Student: The target is an EthD domain-containing protein from Hyphomicrobiales: MKAQYAKRIGFLTKREDMTKEHFVQHWRTVHAQLCKKIPGLKRYAINFIDRDVYPNAGYDGFSELWFESKEAHDASFSSPEGKTLLADLPNFTSTICGVIAYEERFIWPADDGLGSEARLDTGH

The starting design is a 94-residue minibinder: SEELEKIDKIAKKLAKKWSKEIKEDFGVELPEFDLYLNLFSAIVALFRGESIEFINQVISLSQMVKQKVEQTGKGEFDLDYFLKILKEGESPFN

Modelled complex:
Amino acid sequence: MKAQYAKRIGFLTKREDMTKEHFVQHWRTVHAQLCKKIPGLKRYAINFIDRDVYPNAGYDGFSELWFESKEAHDASFSSPEGKTLLADLPNFTSTICGVIAYEERFIWPADDGLGSEARLDTGH
Amino acid sequence: SEELEKIDKIAKKLAKKWSKEIKEDFGVELPEFDLYLNLFSAIVALFRGESIEFINQVISLSQMVKQKVEQTGKGEFDLDYFLKILKEGESPFN
Repeated sequence: MKAQYAKRIGFLTKREDMTKEHFVQHWRTVHAQLCKKIPGLKRYAINFIDRDVYPNAGYDGFSELWFESKEAHDASFSSPEGKTLLADLPNFTSTICGVIAYEERFIWPADDGLGSEARLDTGH
Repeated sequence: SEELEKIDKIAKKLAKKWSKEIKEDFGVELPEFDLYLNLFSAIVALFRGESIEFINQVISLSQMVKQKVEQTGKGEFDLDYFLKILKEGESPFN
């Protein structure tokens, strides 16, 4: 098996004294801007869960952060930028549950451009 | 910042202390760096007077550890164990 990217998934619950709207707004703006600054981050997405629709989900959302390796992940969170990111969590979250996952992709869109900008892989 | 460096030292000491003592008491290997990451944000909450956020994170962390310990069959783990470590001897907060 080839080495895979290490993916951090951070499951978050909202502060009890905060509205859902405020939680979402802080995360997509303040926290996301801090997260984009951490070194070695290759891809980043956040996911909001509507607990009124999914009451048993247990979290109000989760982040997905891709690193080239676990070592790159650990170095990123040890950096000044990583510590600043971690320090923001109590501003909008009650709990966090961070895990490292190694995803397996079965149906995955190409990252290439579309149409004439992209060249087909012809057997290189 | 000086505050974040102080928090960093505390989180590292506490993660090391809990990882070591849990391994000694229950034979469970906890990844020390993962424990540190969870503790860092909790200790930020504590330093900022966000007591509910600190307590909730410690409870969440203790529940994760409890599951691992119960899988061994070697004993019971609870929140009081974490609180005892925080209060005993050379506290990482000193």

Where do they meet?

Tutor: The binder's second helix lies against a helical stretch of the target that includes Phe77, Leu86, Ala87 and Pro90. Its first helix reaches target Lys83, and its third meets target Arg15 and the strand around Ser94. All structures and binding effects here are computed and would need experimental confirmation.

Student: The first trial combines p.Tyr36Leu and p.Asn56Glu. Binder Tyr36 grazes target Lys83, and Asn56 hydrogen-bonds to target Ser94. How does affinity compare with the parent sequence, our best design so far?

Tutor: It is predicted to fall far short, with no reliable binding pose. Losing the asparagine's hydrogen bond may matter, but either mutation could be responsible.

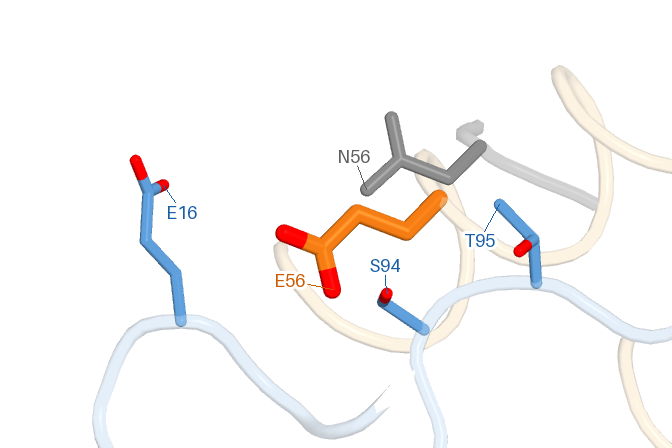
Binder p.Asn56Glu is shown with the old side chain gray, the new one orange, and target Glu16, Ser94 and Thr95 blue. Throughout, dashed lines are the polar contacts of just the one model drawn; some don't hold up in repeat predictions, and the text doesn't count them.

Student: Binder Leu37 rests on target Phe77, and Gln57 hydrogen-bonds to the backbone of target Ile96. Tell me whether the variant with p.Leu37Lys and p.Gln57Met binds better or worse than the parent sequence.

Tutor: Much worse, by prediction, and no dependable complex emerges. Burying lysine's charge may be costly, though this pair cannot establish that.

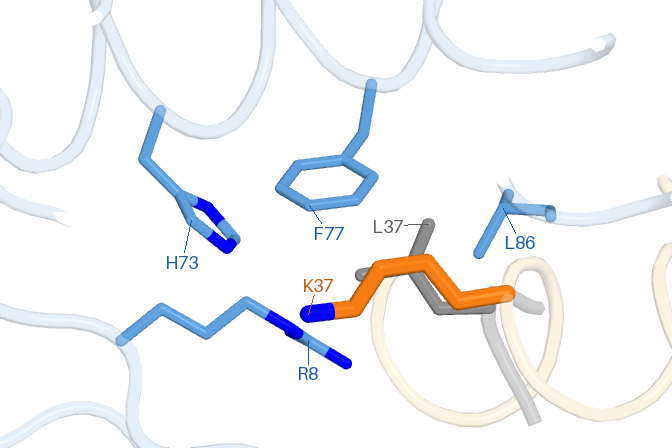
Binder p.Leu37Lys is overlaid on the parent pose beside target Arg8, His73, Phe77 and Leu86.

Student: Asn38 brushes target Ile96, while Phe40 lies against target Lys83 and Leu86. Is p.Asn38Lys with p.Phe40Met harmful or helpful?

Tutor: Very harmful, the prediction suggests, leaving the binder's placement uncertain. The missing aromatic ring or the added charge could be the cause.

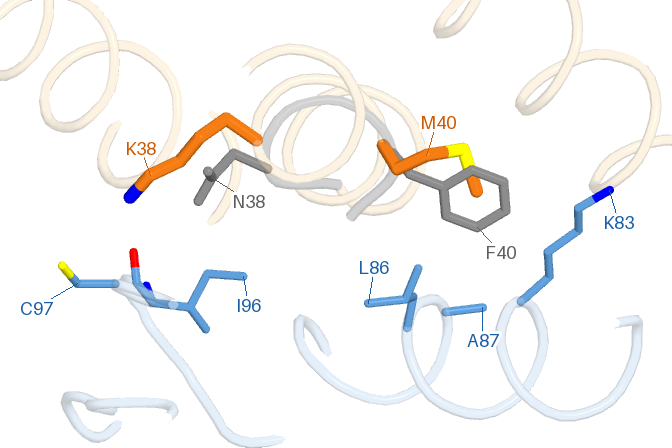
Binder p.Phe40Met and p.Asn38Lys are overlaid on the parent pose near target Lys83, Leu86 and Ile96.

Student: Asp8 forms a salt bridge with target Lys83, and Ser41 touches target Leu89. How does p.Asp8Trp with p.Ser41Ile compare?

Tutor: Its computed affinity falls far below the parent's, without a convincing pose. Tryptophan cannot keep the salt bridge, and both larger side chains might crowd the interface.

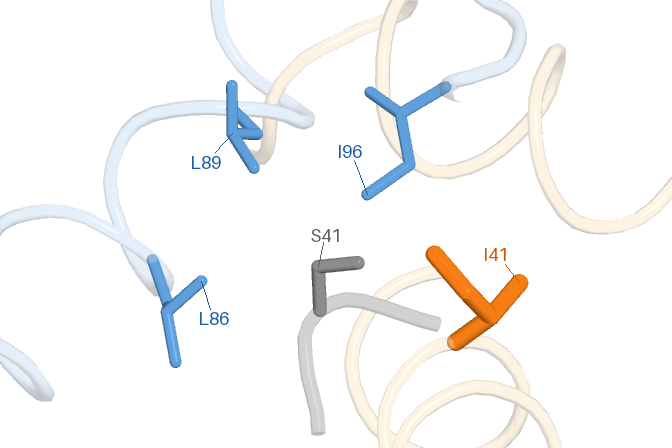
Binder p.Ser41Ile is overlaid on the parent pose beside target Leu86, Leu89 and Ile96.

Student: Tell me whether p.Val44Ile with p.Gln57Tyr binds better or worse. Val44 sits against target Ala87 and Pro90, and Gln57 has that backbone hydrogen bond.

Tutor: Far worse, as modelled. With no trustworthy pose, extra bulk at either position is only a possible explanation.

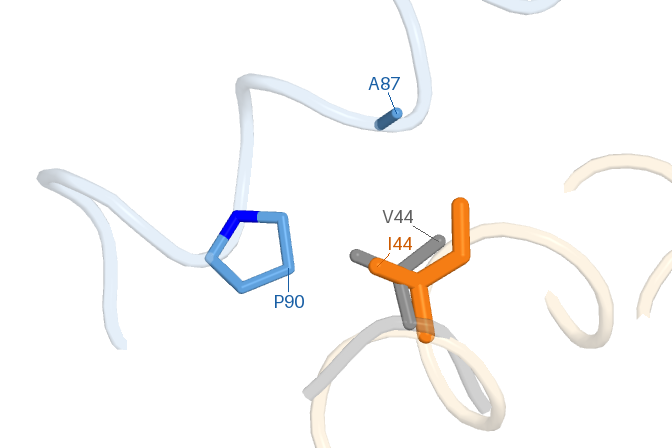
Binder p.Val44Ile appears with target Ala87 and Pro90.

Student: Is p.Leu37Tyr alone, replacing the leucine on target Phe77, harmful or helpful?

Tutor: Harmful, according to the prediction. Tyrosine reaches target Arg8, Phe77, Leu86, Ile96 and Gly98. Binder Asp34 also gains a salt bridge to target Arg8, and binder Phe40 reaches target Ala87. These added contacts don't explain the decline.

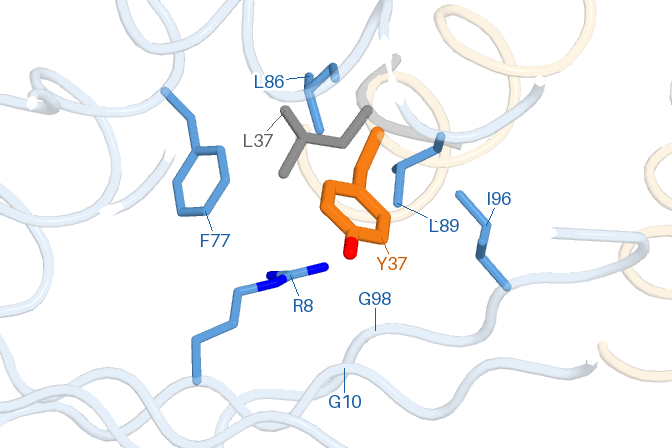
Binder p.Leu37Tyr appears among target Arg8, Phe77, Leu86, Ile96 and Gly98.

Student: Glu5 skims target Lys83, and Phe33 presses against target Asp74 and Phe77. How does p.Glu5Asp with p.Phe33Arg compare?

Tutor: It falls short of the parent in predicted affinity, and its pose is unresolved. Lost aromatic packing is plausible, though the mutations aren't separated.

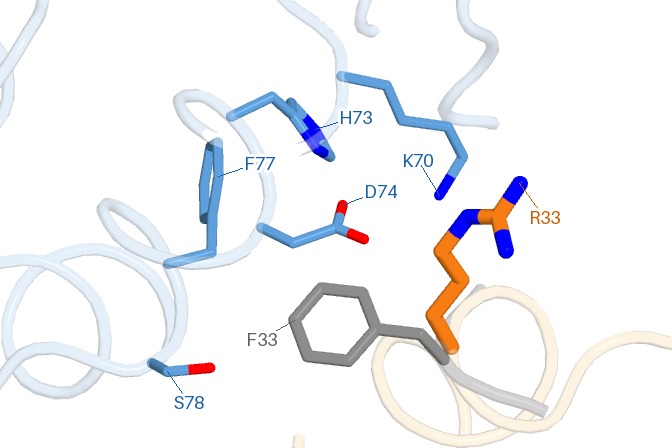
Binder p.Phe33Arg is overlaid on the parent pose near target His73, Asp74 and Phe77.

Student: Is binding better or worse when p.Val44Asp replaces the valine against target Ala87 and Pro90?

Tutor: Far worse in the prediction, with no clear docking arrangement. A carboxylate would probably shed water there without finding a compensating partner.

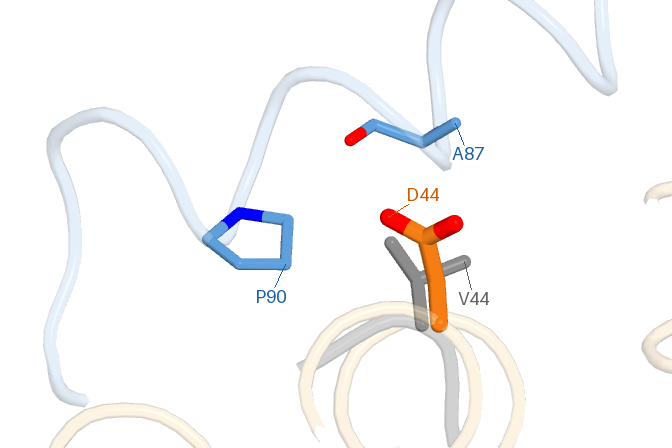
Binder p.Val44Asp is drawn beside target Ala87 and Pro90.

Student: Is p.Val44His with p.Glu53Asp harmful or helpful? Besides that valine, it replaces Glu53, which forms a salt bridge with target Arg15 but lies near the target's negative Asp17.

Tutor: It is expected to be very harmful, and no reliable pose appears. Histidine may fit poorly, or the shorter aspartate may struggle to reach the arginine.

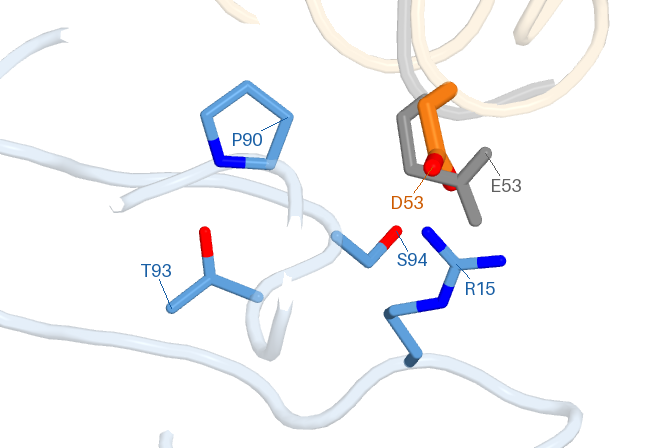
Binder p.Glu53Asp is overlaid on the parent pose near target Arg15, Pro90, Thr93 and Ser94.

Student: How does p.Phe33Asp with p.Arg48Glu compare? Phe33 contacts target Asp74 and Phe77, while Arg48 hydrogen-bonds to the backbone of target Ala87.

Tutor: Modelled binding falls far short, with uncertain placement. Aspartate might repel target Asp74, and glutamate cannot donate arginine's hydrogen bond.

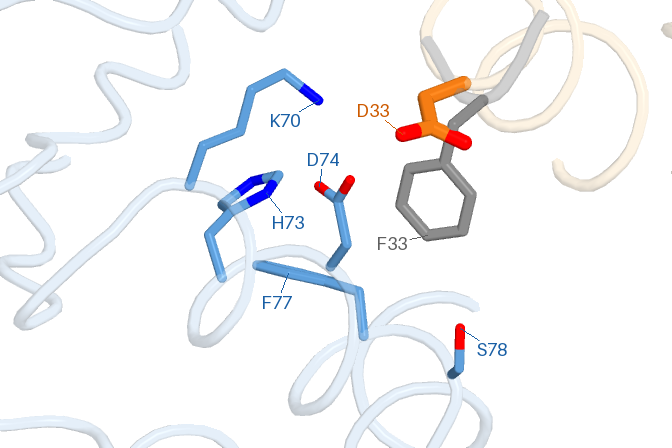
Binder p.Phe33Asp is overlaid on the parent pose beside target Lys70, Asp74 and Phe77.

Student: Does changing only that phenylalanine, with p.Phe33His, leave binding better or worse?

Tutor: Much worse, computationally, again without a settled pose. Histidine is aromatic but smaller and more polar, so this patch seems to favor a hydrophobic ring.

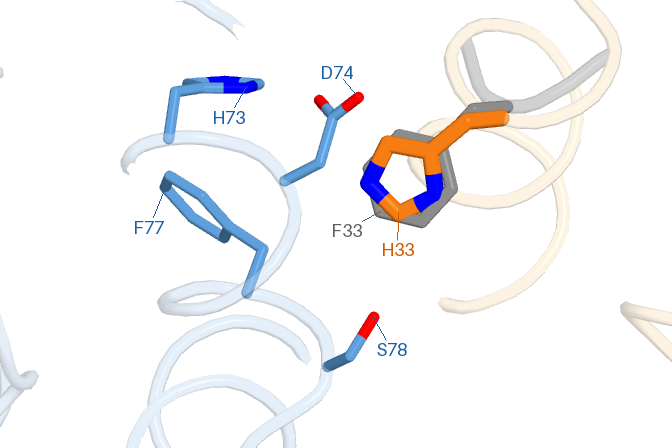
Binder p.Phe33His appears with target His73, Asp74, Phe77 and Ser78.

Student: Back at the valine touching target Ala87 and Pro90, is p.Val44Leu harmful or helpful?

Tutor: Very harmful, by prediction, and the binder cannot be placed confidently. Since leucine is also hydrophobic, valine's compact shape probably matters too.

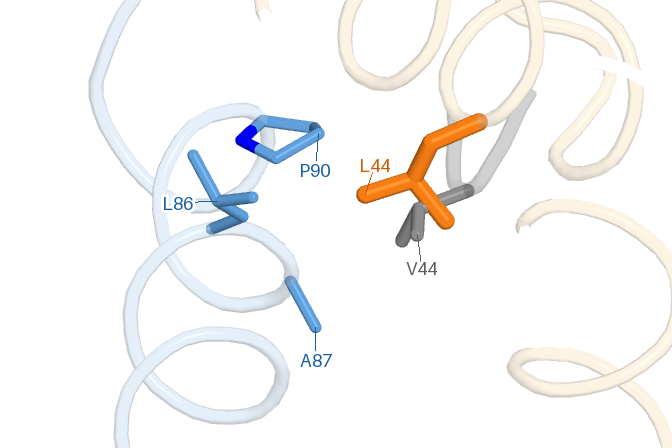
Binder p.Val44Leu appears with target Leu86, Ala87 and Pro90.

Student: How does p.Leu37Met compare, replacing the leucine against target Phe77?

Tutor: It is predicted to outperform the parent and becomes the new parent sequence. Met37 keeps that contact and adds target Arg8, His73 and Leu86, while binder Phe40 gains target Ala87. A flexible, uncharged chain may settle here more comfortably than branched leucine or bulky tyrosine.

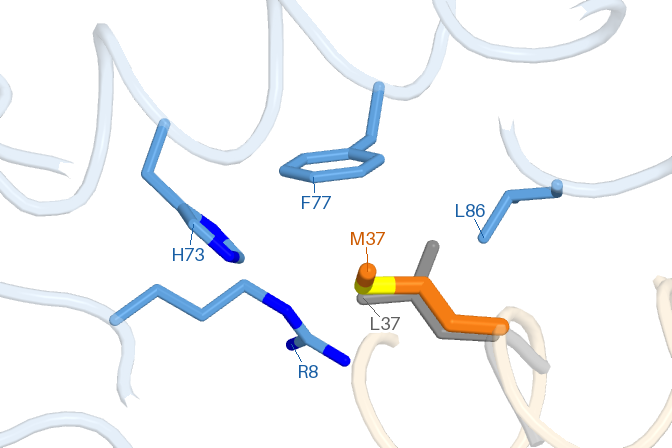
Binder p.Leu37Met is drawn among target Arg8, His73, Phe77 and Leu86.

Student: With methionine making those contacts, is binding better or worse after p.Met37Ile?

Tutor: Worse, as computed, so Met37 stays. Isoleucine retains target Arg8, Phe77 and Leu86 but misses His73, perhaps because it is shorter and branched.

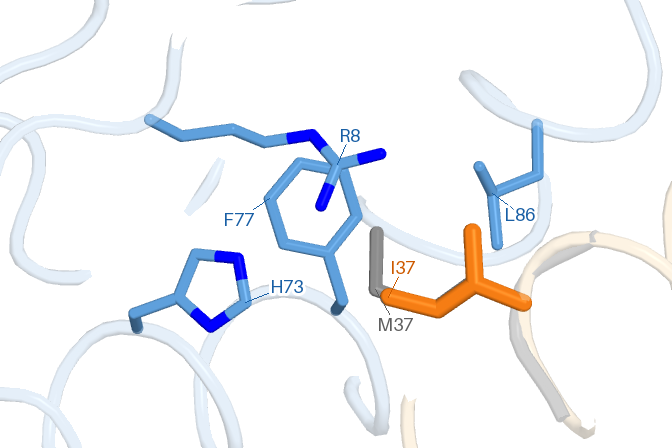
Binder p.Met37Ile is drawn among target Arg8, His73, Phe77 and Leu86.

Student: Is p.Glu53Gln with p.Gln57Met harmful or helpful? Glu53 pairs with target Arg15 near target Asp17, and Gln57 bonds to the backbone of target Ile96.

Tutor: Very helpful, the prediction indicates, and both mutations join the parent sequence. Gln53 gives up the salt bridge but hydrogen-bonds to the backbones of target Pro90 and Thr93, also resting against that proline. Met57 has no consistent target contact. Binder Asn56 trades its earlier bond with target Ser94 for one to that residue's backbone and meets target Thr95, while binder Val44 loses target Pro90. The new bonds and relief of charge repulsion may explain the gain, but neither mutation is tested alone.

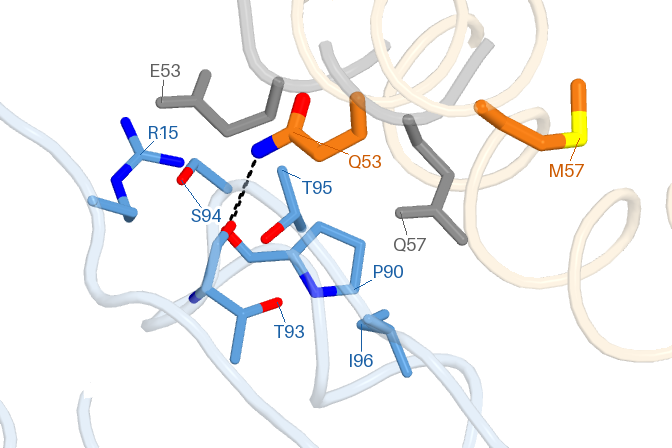
Binder p.Glu53Gln and p.Gln57Met appear with target Arg15, Pro90, Thr93, Ser94, Thr95 and Ile96.

Student: Met64, in the binder's third helix, makes no lasting target contact. How does p.Met64Gln compare?

Tutor: It closely matches the parent in predicted affinity and isn't carried forward. Glutamine finds no steady partner either, which probably explains the similarity.

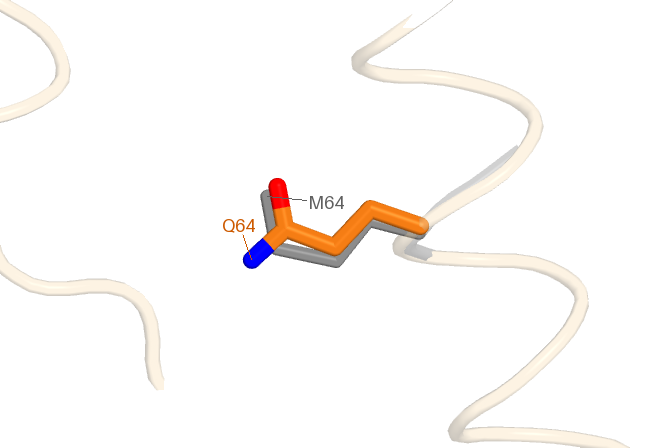
Binder p.Met64Gln is shown with no target residue near enough to draw.

Student: Which design is best overall?

Tutor: The one carrying p.Leu37Met, p.Glu53Gln and p.Gln57Met: SEELEKIDKIAKKLAKKWSKEIKEDFGVELPEFDLYMNLFSAIVALFRGESIQFINMVISLSQMVKQKVEQTGKGEFDLDYFLKILKEGESPFN

It has a confidently modelled interface and is predicted to bind far better than the starting design.

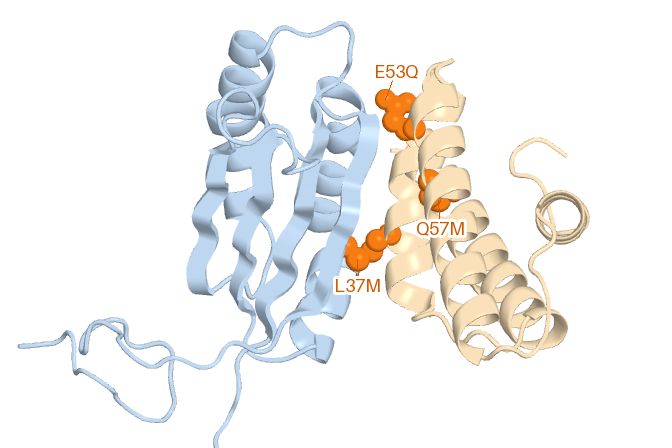
The final complex shows the target pale blue and the binder pale orange, with side chains changed from the start as orange spheres.

Student: What does this target want from a binder?

Tutor: The predictions favor closely fitted hydrophobic side chains on the binder's second helix: phenylalanine at 33 and flexible methionine at 37 around target Phe77, and compact valine at 44 against target Ala87. Binder Phe40 also packs there, though its contribution isn't isolated.

Around that core, the favored design uses neutral amides at binder positions 53 and 56 to bond to the target backbone, with methionine accompanying them at 57. It keeps salt bridges from binder Asp8 and Glu50 to target Lys83 and Arg15 respectively, and hydrogen bonds from binder Arg48 to target Ala87 and Asn91.

The predictions discourage polar replacements at 33, charge or extra bulk at 44, and tyrosine or isoleucine at 37. Fit appears to matter more than simply touching more of the target.